Nanobody side chains at the surface of a CARDB domain

An arginine on one of the target's strands offers a positive charge beside a patch of threonine, valine and tyrosine side chains. The target is a CARDB domain-containing protein from Pseudomonadota, possibly one domain of it, and the binder is a nanobody. Every structure and binding outcome here is computed, and nothing has been measured.

Target sequence: MASGRLGTAAPPADTDTTVYTVPADTVATLNVAVVNRGDDAATVRVAVTPDAAPADADWIEYDVVIPAGGGVLERSGIVAGPGERVIVRDDAGTCTYRIHGFEGSA

Starting nanobody: QVQLVQSGGGLVQAGGSLRLSCAASVRGFSIVLLGWYRQAPGKQRELVADITSDGRTNYADSGKGRFTISRDNAKNTVYLQMNRLKPEDTAVYYCHALARGGIFETAWGQGTQVTVSS

Co-folded model of the target and the binder:
Amino acid sequence: MASGRLGTAAPPADTDTTVYTVPADTVATLNVAVVNRGDDAATVRVAVTPDAAPADADWIEYDVVIPAGGGVLERSGIVAGPGERVIVRDDAGTCTYRIHGFEGSA
Amino acid sequence: QVQLVQSGGGLVQAGGSLRLSCAASVRGFSIVLLGWYRQAPGKQRELVADITSDGRTNYADSGKGRFTISRDNAKNTVYLQMNRLKPEDTAVYYCHALARGGIFETAWGQGTQVTVSS
């Protein structure tokens, strides 16, 4: 079982990027913390999905505006099962994503 | 500390084929997911296909039926076989990896140009 910091990423602009996947036989309780490091506002998307591309119903944040200069977003209480992915995207390409929480037996 | 080195690509006539390769370094990491994205001029970088370590594949609609992703776990290399290429497949293709060394980290390849002439 793992707990604490589970992953980090700083994806390129406008790119739906898988940044975390729940291991086999695992249920994960996750928080996603996002900060905008850039000089311009960013729009942020976060999905939790079993698929490589999110369906409309998989988005939990969609084009949420995060101000420039260290603007922040946090989504907590995400529970995901084996093989589910966290997929993130920001239009500016200036956001850092941290995945933290707990991985327990399914 | 995952490094991705891409090869393949180039110029091909419509209807032709290309095979892209991407080799991943693996010291201290388990490579959980390998995939291919592409970015055409003025467009967003989009997923083309990915493959898990146990061999499960996913394909975007744009290349479904024409493109095949595969991986060689012994070489930590992912391949994209692209058949019946069309001019709209012209893009820079990027390799993507999700790896776990203690935590998950992502890595991107340097990009390779694919140009399909009509």
């Amino acid at each position: 079982m793992a707990s604490g910091r589970l992953g980090t990423a700083a994806p390129p602009a406008d790119t739906d990027t898988t940044v975390y996947t729940v291991p086999a036989d695992t249920v994960a309780t996750l928080n996603v913390a996002v900060v905008n490091r850039g000089d311009d506002a960013a729009t942020v998307r976060v999905a939790v999905t079993p698929d490589a591309a999110p369906a409309d119903a998989d988005w939990i944040e969609y084009d949420v505006v995060i101000p420039a200069g260290g603007g922040v977003l946090e989504r907590s209480g995400i529970v995901a099962g084996p093989g589910e992915r966290v997929i993130v995207r920001d239009d500016a390409g200036t956001c850092t994503y941290r995945i933290h929480g707990f991985e327990g037996s399914a | 500390q995952v490094q991705l080195v891409q090869s393949g690509g180039g110029l091909v006539q419509a209807g032709g084929s290309l095979r892209l390769s991407c080799a991943a370094s693996v010291r201290g990491f388990s490579i959980v997911l390998l995939g291919w994205y592409r970015q055409a001029p003025g467009k967003q970088r989009e997923l083309v296909a990915d493959i898990t370590s146990d061999g499960r594949t996913n394909y975007a609609d744009s290349g479904k039926g024409r493109f095949t992703i595969s991986r060689d776990n012994a070489k930590n290399t992912v391949y994209l076989q692209m058949n019946r290429l069309k001019p709209e497949d012209t893009a820079v293709y990027y390799c993507h990896a999700l790896a776990r060394g203690g935590i998950f980290e992502t890595a991107w390849g340097q990009g390779t140009q694919v140009t399909v002439s009509s």

Numbering runs sequentially along each chain, without an antibody scheme. The arginine is target R85, and it forms a salt bridge with binder D50. The binder's CDR3 loop lies along target strand residues R5 to T8 and V19 to T21, while its framework meets the target loop from P12 to D16. Each round changes the template, meaning the best design so far, and is judged against it. Changes always refer to binder residues.

The first round combines R100S, F104H and T106M in CDR3. R100 forms a salt bridge with target E103, and T106 rests on target V19. F104 lies against target Y20 and T21 while its backbone hydrogen-bonds to those of L6 and T8. Predicted binding is greatly reduced. H104 keeps the backbone pairing and M106 reaches target A9, P11 and T17, but the salt bridge and that position's V19 contact vanish. These losses may outweigh the gains.

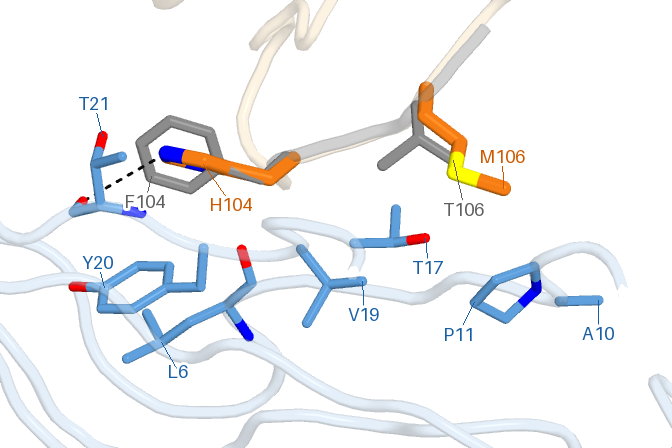
F104H and T106M near target L6, P11, V19 and Y20, with old side chains gray, new ones orange and target residues blue. Here and below, any dashes link polar atoms that lie close in one sampled model; the text counts only contacts that most of the models share.

Next come L98F and I103G, both in CDR3. L98 sits against target V19, Y20 and T21, and I103 covers target R5, L6 and G7. The pair sharply reduces predicted binding, leaving no reliable model of the complex. A rigid ring may not fit the leucine's space, and glycine removes a side chain that covered a strand.

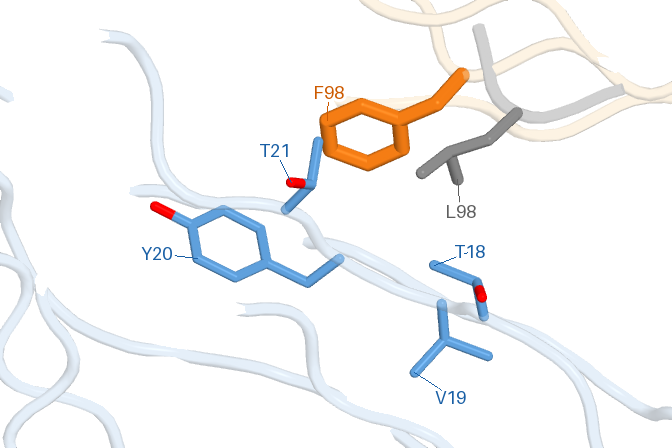
L98F beside target V19, Y20 and T21.

Round 3 pairs L33I in CDR1, where leucine contacts target T18 and R85, with F104Q, replacing the ring against target Y20 and T21. Predicted binding is improved, and both changes enter the template. I33 keeps the same partners, though binder H96 loses target T17. Q104 retains its contacts and adds a hydrogen bond to the T21 backbone. Its slim, polar side chain plausibly suits this strand, but neither change is tested alone.

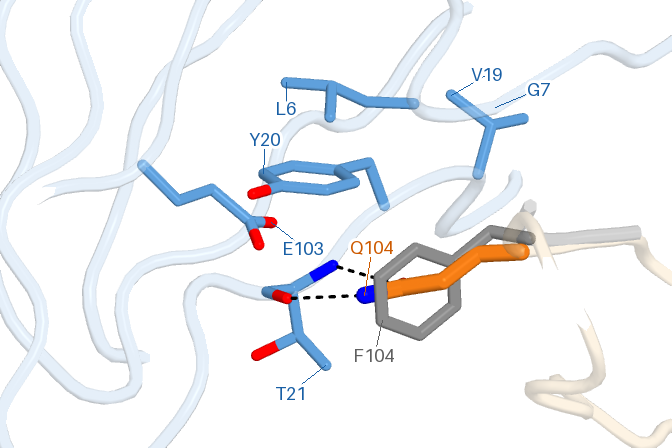
F104Q among target L6, Y20 and T21.

Round 4 tries I33F, T52S and L98F. I33 touches target T18 and R85, T52 in CDR2 grazes R85, and L98 rests on V19 to T21. There is a large reduction in predicted binding, and no dependable pose emerges. Rings in place of aliphatic side chains could crowd the same stretch of strand.

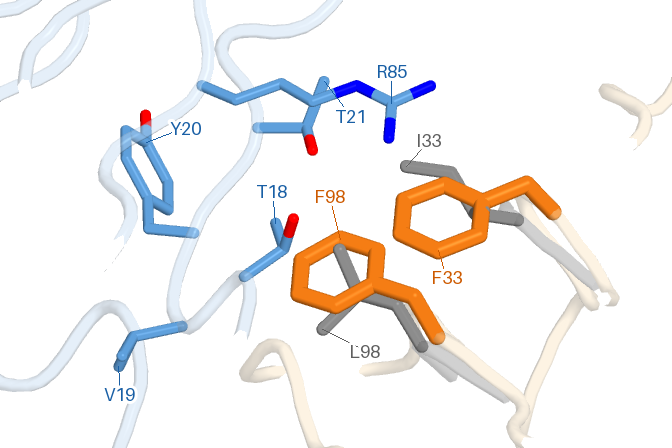
L98F and I33F near target T18, V19, Y20, T21 and R85.

I103Y is made alone, where isoleucine lies over target R5, L6 and G7. It improves predicted binding and is carried forward. Tyrosine keeps those partners and extends to T8, although binder Q104 no longer nestles against target T21. A broad, flat ring probably covers this strand well, especially at G7, which has no side chain in the way.

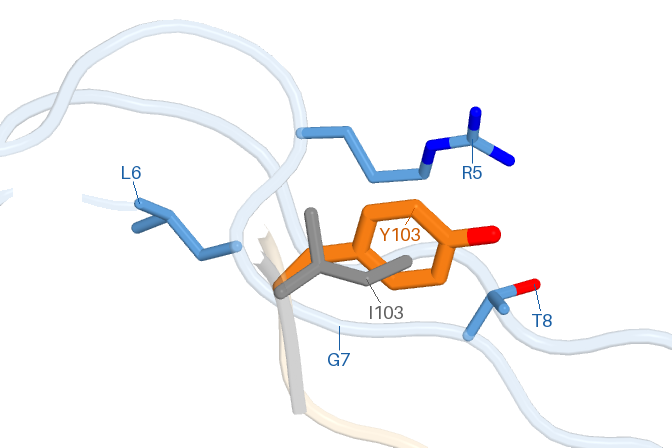
I103Y along target R5, L6, G7 and T8.

Round 6 brings N58V, L98K and R100Y. N58 in CDR2 touches target A52, L98 contacts V19 to T21, and R100 pairs with target E103. Predicted binding is strongly reduced, and the binder cannot be placed with confidence. Putting a charge against an uncharged patch is one plausible cause, and giving up the salt bridge is another.

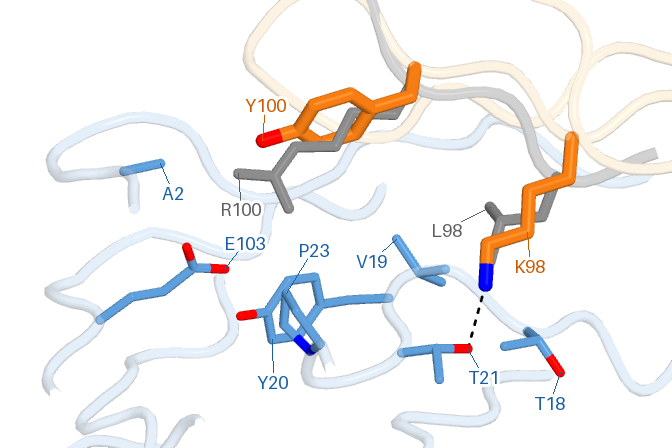
L98K and R100Y near target V19, Y20, T21 and E103.

I33V, R100E and T106V follow. In this template I33 only brushes target T18, T21 and R85, while R100 bridges to target E103 and T106 meets V19. The result is reduced predicted binding. V106 adds target A9 and T17, but V33 loses T18, binder Y103 loses G7, and E100 finds no lasting partner. Reversing the charge near a target glutamate may be the main cost.

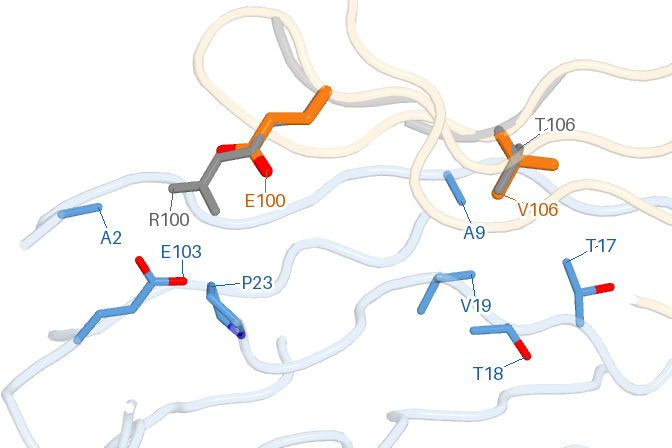
T106V and R100E near target A9, T17, V19 and E103.

Round 8 makes L98P, at the contact with target V19 to T21, and G102L, where glycine skims target R5. Predicted binding is reduced by a wide margin, with no trustworthy complex to inspect. Proline restricts the backbone and replacing glycine removes flexibility, so either might distort CDR3.

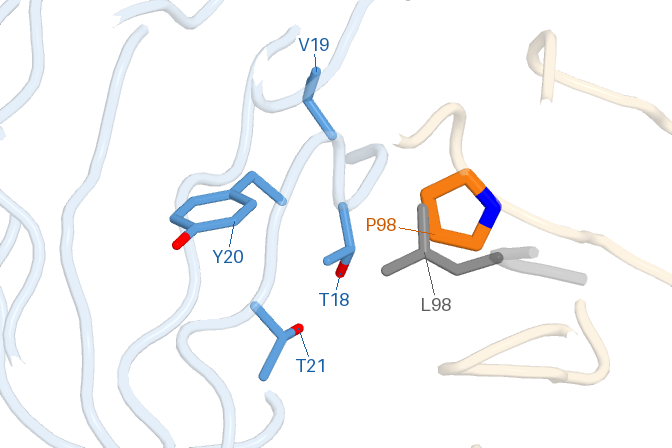
L98P next to target V19, Y20 and T21.

Round 9 combines R56E, L98Q and Q104N. R56 in CDR2 just reaches target G83, L98 lies on V19 to T21, and Q104 touches Y20 and bonds to the T21 backbone. Together they greatly reduce predicted binding. E56 makes no stable contact, the shorter N104 loses the T21 bond, and binder T106 loses target V19. Q98 hydrogen-bonds to T21 and the V19 backbone, but such bonds may be a poor exchange for leucine's nonpolar fit.

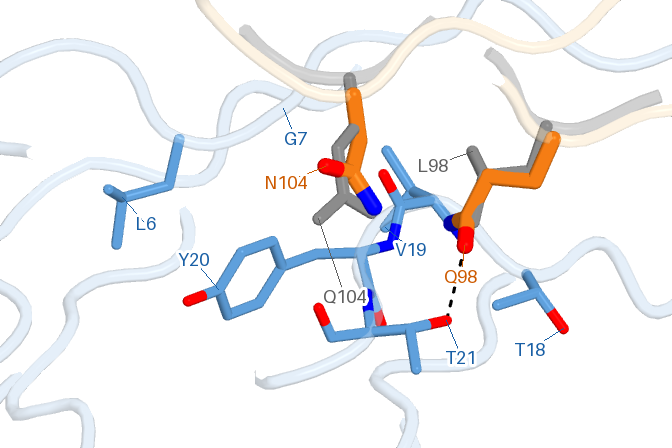
Q104N and L98Q near target L6, V19, Y20 and T21.

In round 10, I33V accompanies T52F. Both original residues lightly touch target R85, and I33 also grazes T18 and T21. Predicted binding is much reduced. F52 presses against T21 and R85, while V33 keeps only a faint T21 contact. The ring might disturb the surroundings of R85, but the contacts give no clear explanation for so large a loss.

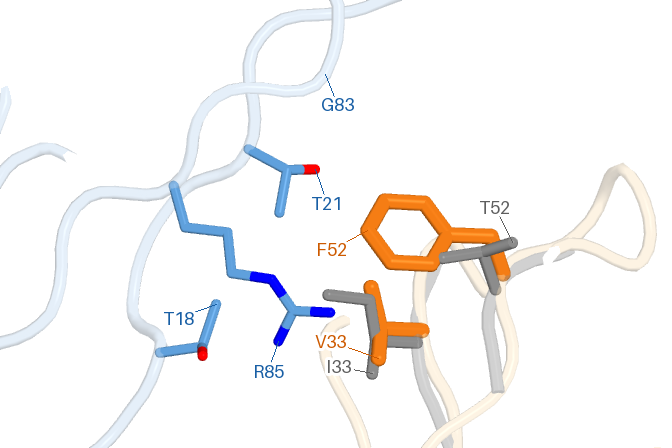
T52F and I33V near target T18, T21 and R85.

G102E alone replaces the glycine that skims target R5. Predicted binding is essentially unchanged, so the template stays. Glutamate also only skims R5, forming no salt bridge. Opposite charges seem to gain little without a close approach.

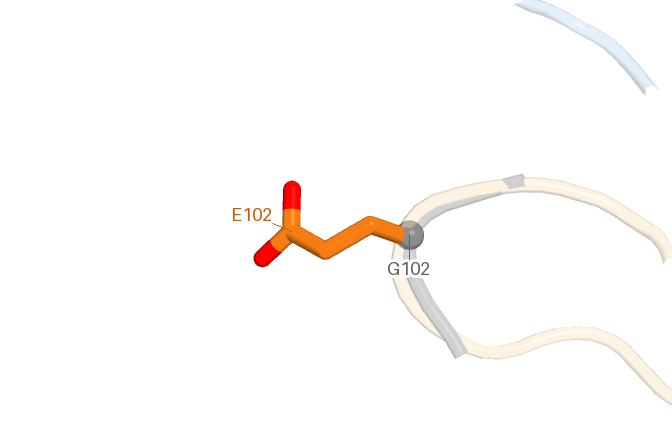
G102E, with no target residue close enough to be drawn.

E105L changes a CDR3 glutamate in faint contact with target T8. This leaves predicted binding about the same, and the change is not kept. Leucine touches T8 just as lightly, while binder R100 gains target P23 and binder Y103 loses G7. The side chain at 105 probably contributes little to the interface.

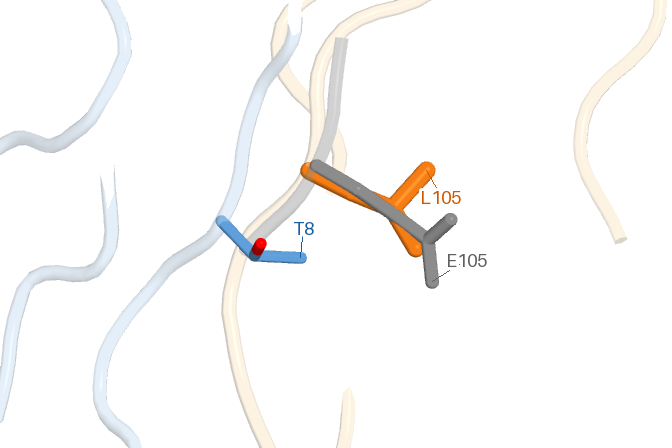
E105L beside target T8.

Round 13 joins L98F, at target V19 to T21, with Y103I, replacing the ring over target R5 to T8. Predicted binding is severely reduced, and no credible pose remains. This sequence is the round 3 design plus L98F, and that design docked with I103 in place. The lost pose therefore traces to F98, probably because the ring fits the site badly.

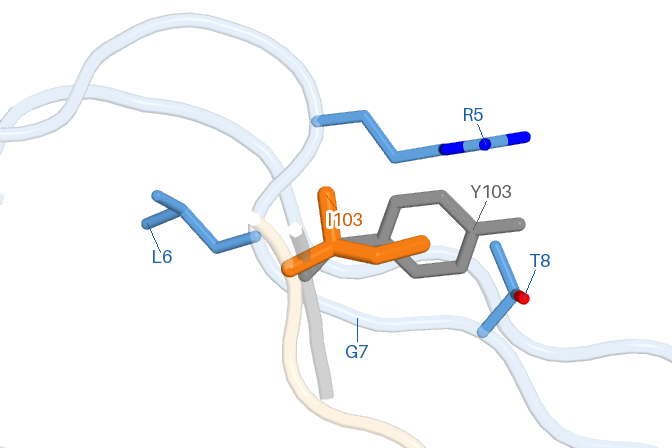
Y103I along target R5, L6, G7 and T8.

R100K, Y103T and Q104Y come next. R100 pairs with target E103, binder Y103 spans R5 to T8, and Q104 meets Y20 and the T21 backbone. Here predicted binding is reduced. Y104 preserves the hydrogen bonds, but T103 covers only R5 and L6, and K100 merely brushes target P23 and E103. Less strand coverage and the missing salt bridge could both contribute.

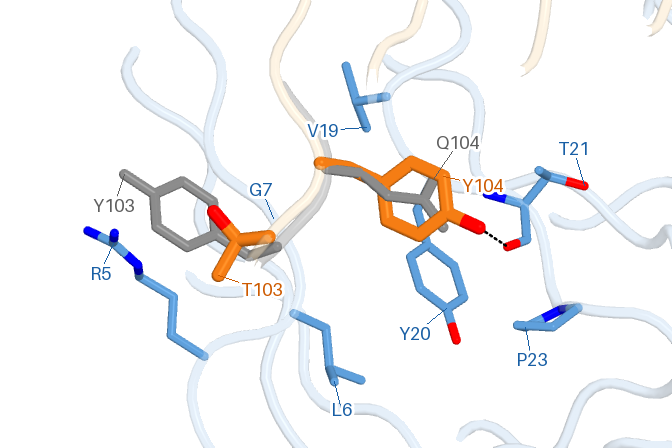
Q104Y and Y103T near target R5, L6, Y20 and T21.

Round 15 tests T52R, N58P and Y103N, whose original residues respectively graze target R85, touch A52 and cover R5 to T8. The combination reduces predicted binding. R52 hydrogen-bonds to target T21 and the G83 backbone, but sets a positive charge close to R85. P58 loses A52 and N103 loses T8. Repulsion and lost contact probably outweigh the new bonds.

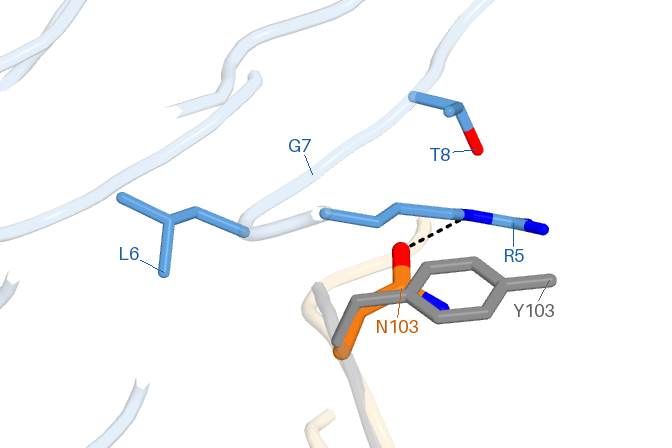
Y103N beside target R5, L6, G7 and T8.

Y103Q, E105Y and T106I alter the CDR3 residues that cover target R5 to T8, brush T8 and rest on V19, respectively. Predicted binding comes out reduced. Q103 hydrogen-bonds to R5 but gives up G7 and T8, Y105 stays peripheral, and I106 adds A9 and T17. This fits the idea that position 103 benefits from a ring's breadth.

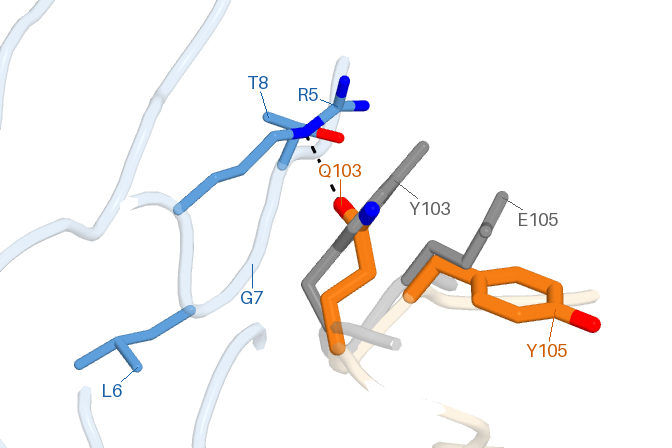
Y103Q and E105Y near target R5, L6, G7 and T8.

Round 17 makes V32E and I33H in CDR1. V32 leans on target T21, and I33 lightly touches T18, T21 and R85. A reduction in predicted binding follows. H33 contacts and hydrogen-bonds to T21, while E32 has no consistent partner. Glutamate may prefer water to the threonine surface that valine covered.

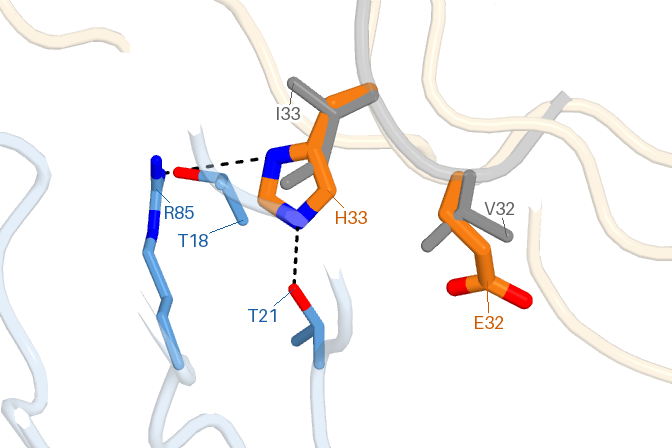
I33H and V32E near target T18, T21 and R85.

Q104M and T106F replace the glutamine bonded to the target T21 backbone and the threonine against target V19. With these, predicted binding is reduced. M104 keeps the backbone pairing and touches Y20 and T21, but cannot make glutamine's side-chain bond. F106 spreads over target A9, P11, T17 and V19, while binder R45 loses target P12. The lost bond or the added bulk could be responsible.

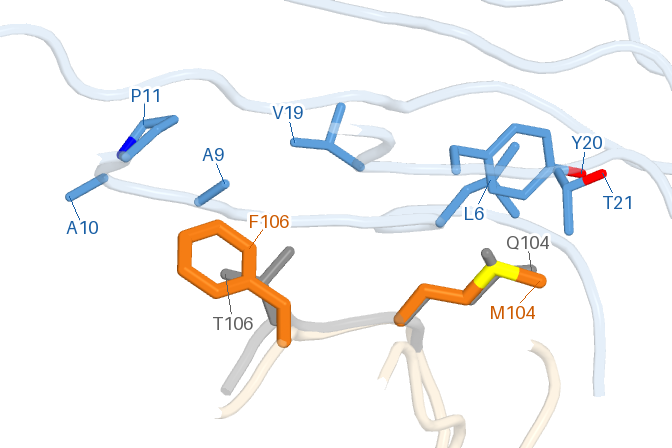
Q104M and T106F near target A9, P11, V19, Y20 and T21.

Round 19 combines N58Y, G102E and T106N, at residues that respectively touch target A52, skim R5 and rest on V19. Predicted binding is improved, and all three changes are kept. Y58 lies across target A52 and A53, E102 still only skims R5, and N106 lightly touches T8, A9 and T17 to V19. G102E was neutral alone, so the gain probably comes from the ring covering the alanines, the small polar residue at 106, or both.

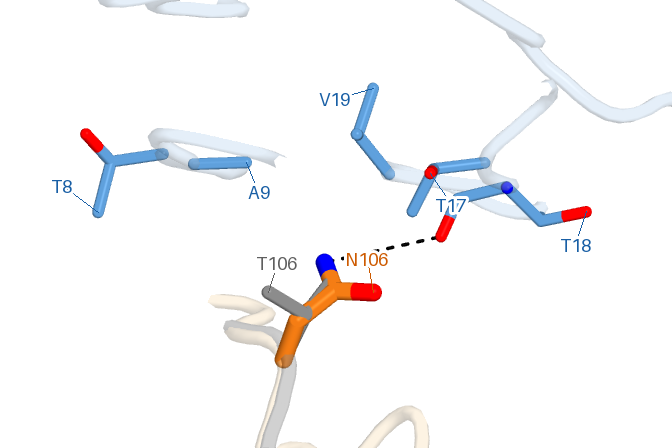
T106N among target T8, A9, T17, T18 and V19.

This design is the best overall, with a confidently modelled interface and predicted binding greatly improved over the start. It carries L33I, N58Y, G102E, I103Y, F104Q and T106N.

Final nanobody: QVQLVQSGGGLVQAGGSLRLSCAASVRGFSIVILGWYRQAPGKQRELVADITSDGRTYYADSGKGRFTISRDNAKNTVYLQMNRLKPEDTAVYYCHALARGEYQENAWGQGTQVTVSS

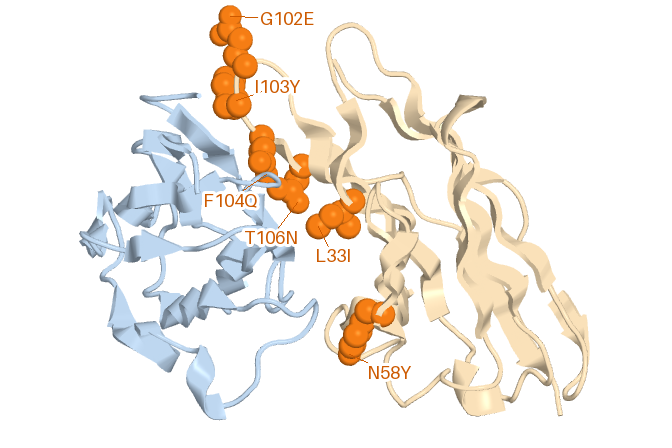
The whole final complex, with the target pale blue, the binder pale orange and side chains that differ from the start as orange spheres.

Against this target, the predictions favor a CDR3 that pairs its backbone with target L6 and T8 through binder position 104, where glutamine can also bond to the T21 backbone. They favor leucine at 98 against target V19 to T21, and tyrosine at 103 over R5 to T8, where it also hydrogen-bonds to R5 in the final model. Tyrosine at 103 is the only gain shown by a lone change. Support for aliphatic residues at 32 and 33, tyrosine at 58 and asparagine at 106 comes from combinations.

Several contacts are never varied but persist in the final model. Binder D50 pairs with target R85, L47 touches A52, and framework Y37, Q44, R45 and W108 hold the loop from P12 to D16. Binder Q44 also bonds to target R89 in that model. Positions 102 and 105 appear to tolerate some variation.

The predictions most strongly disfavor replacing L98, since every design with an aromatic, charged, polar or proline residue there fares much worse. With less certainty, they argue against smaller residues at 103, bulk or positive charge at 52, and hydrophobic replacements at 106, even when these add contacts. Every round that replaces binder R100 also reduces predicted binding, so it is safer kept, although its salt bridge is not among the final model's main contacts.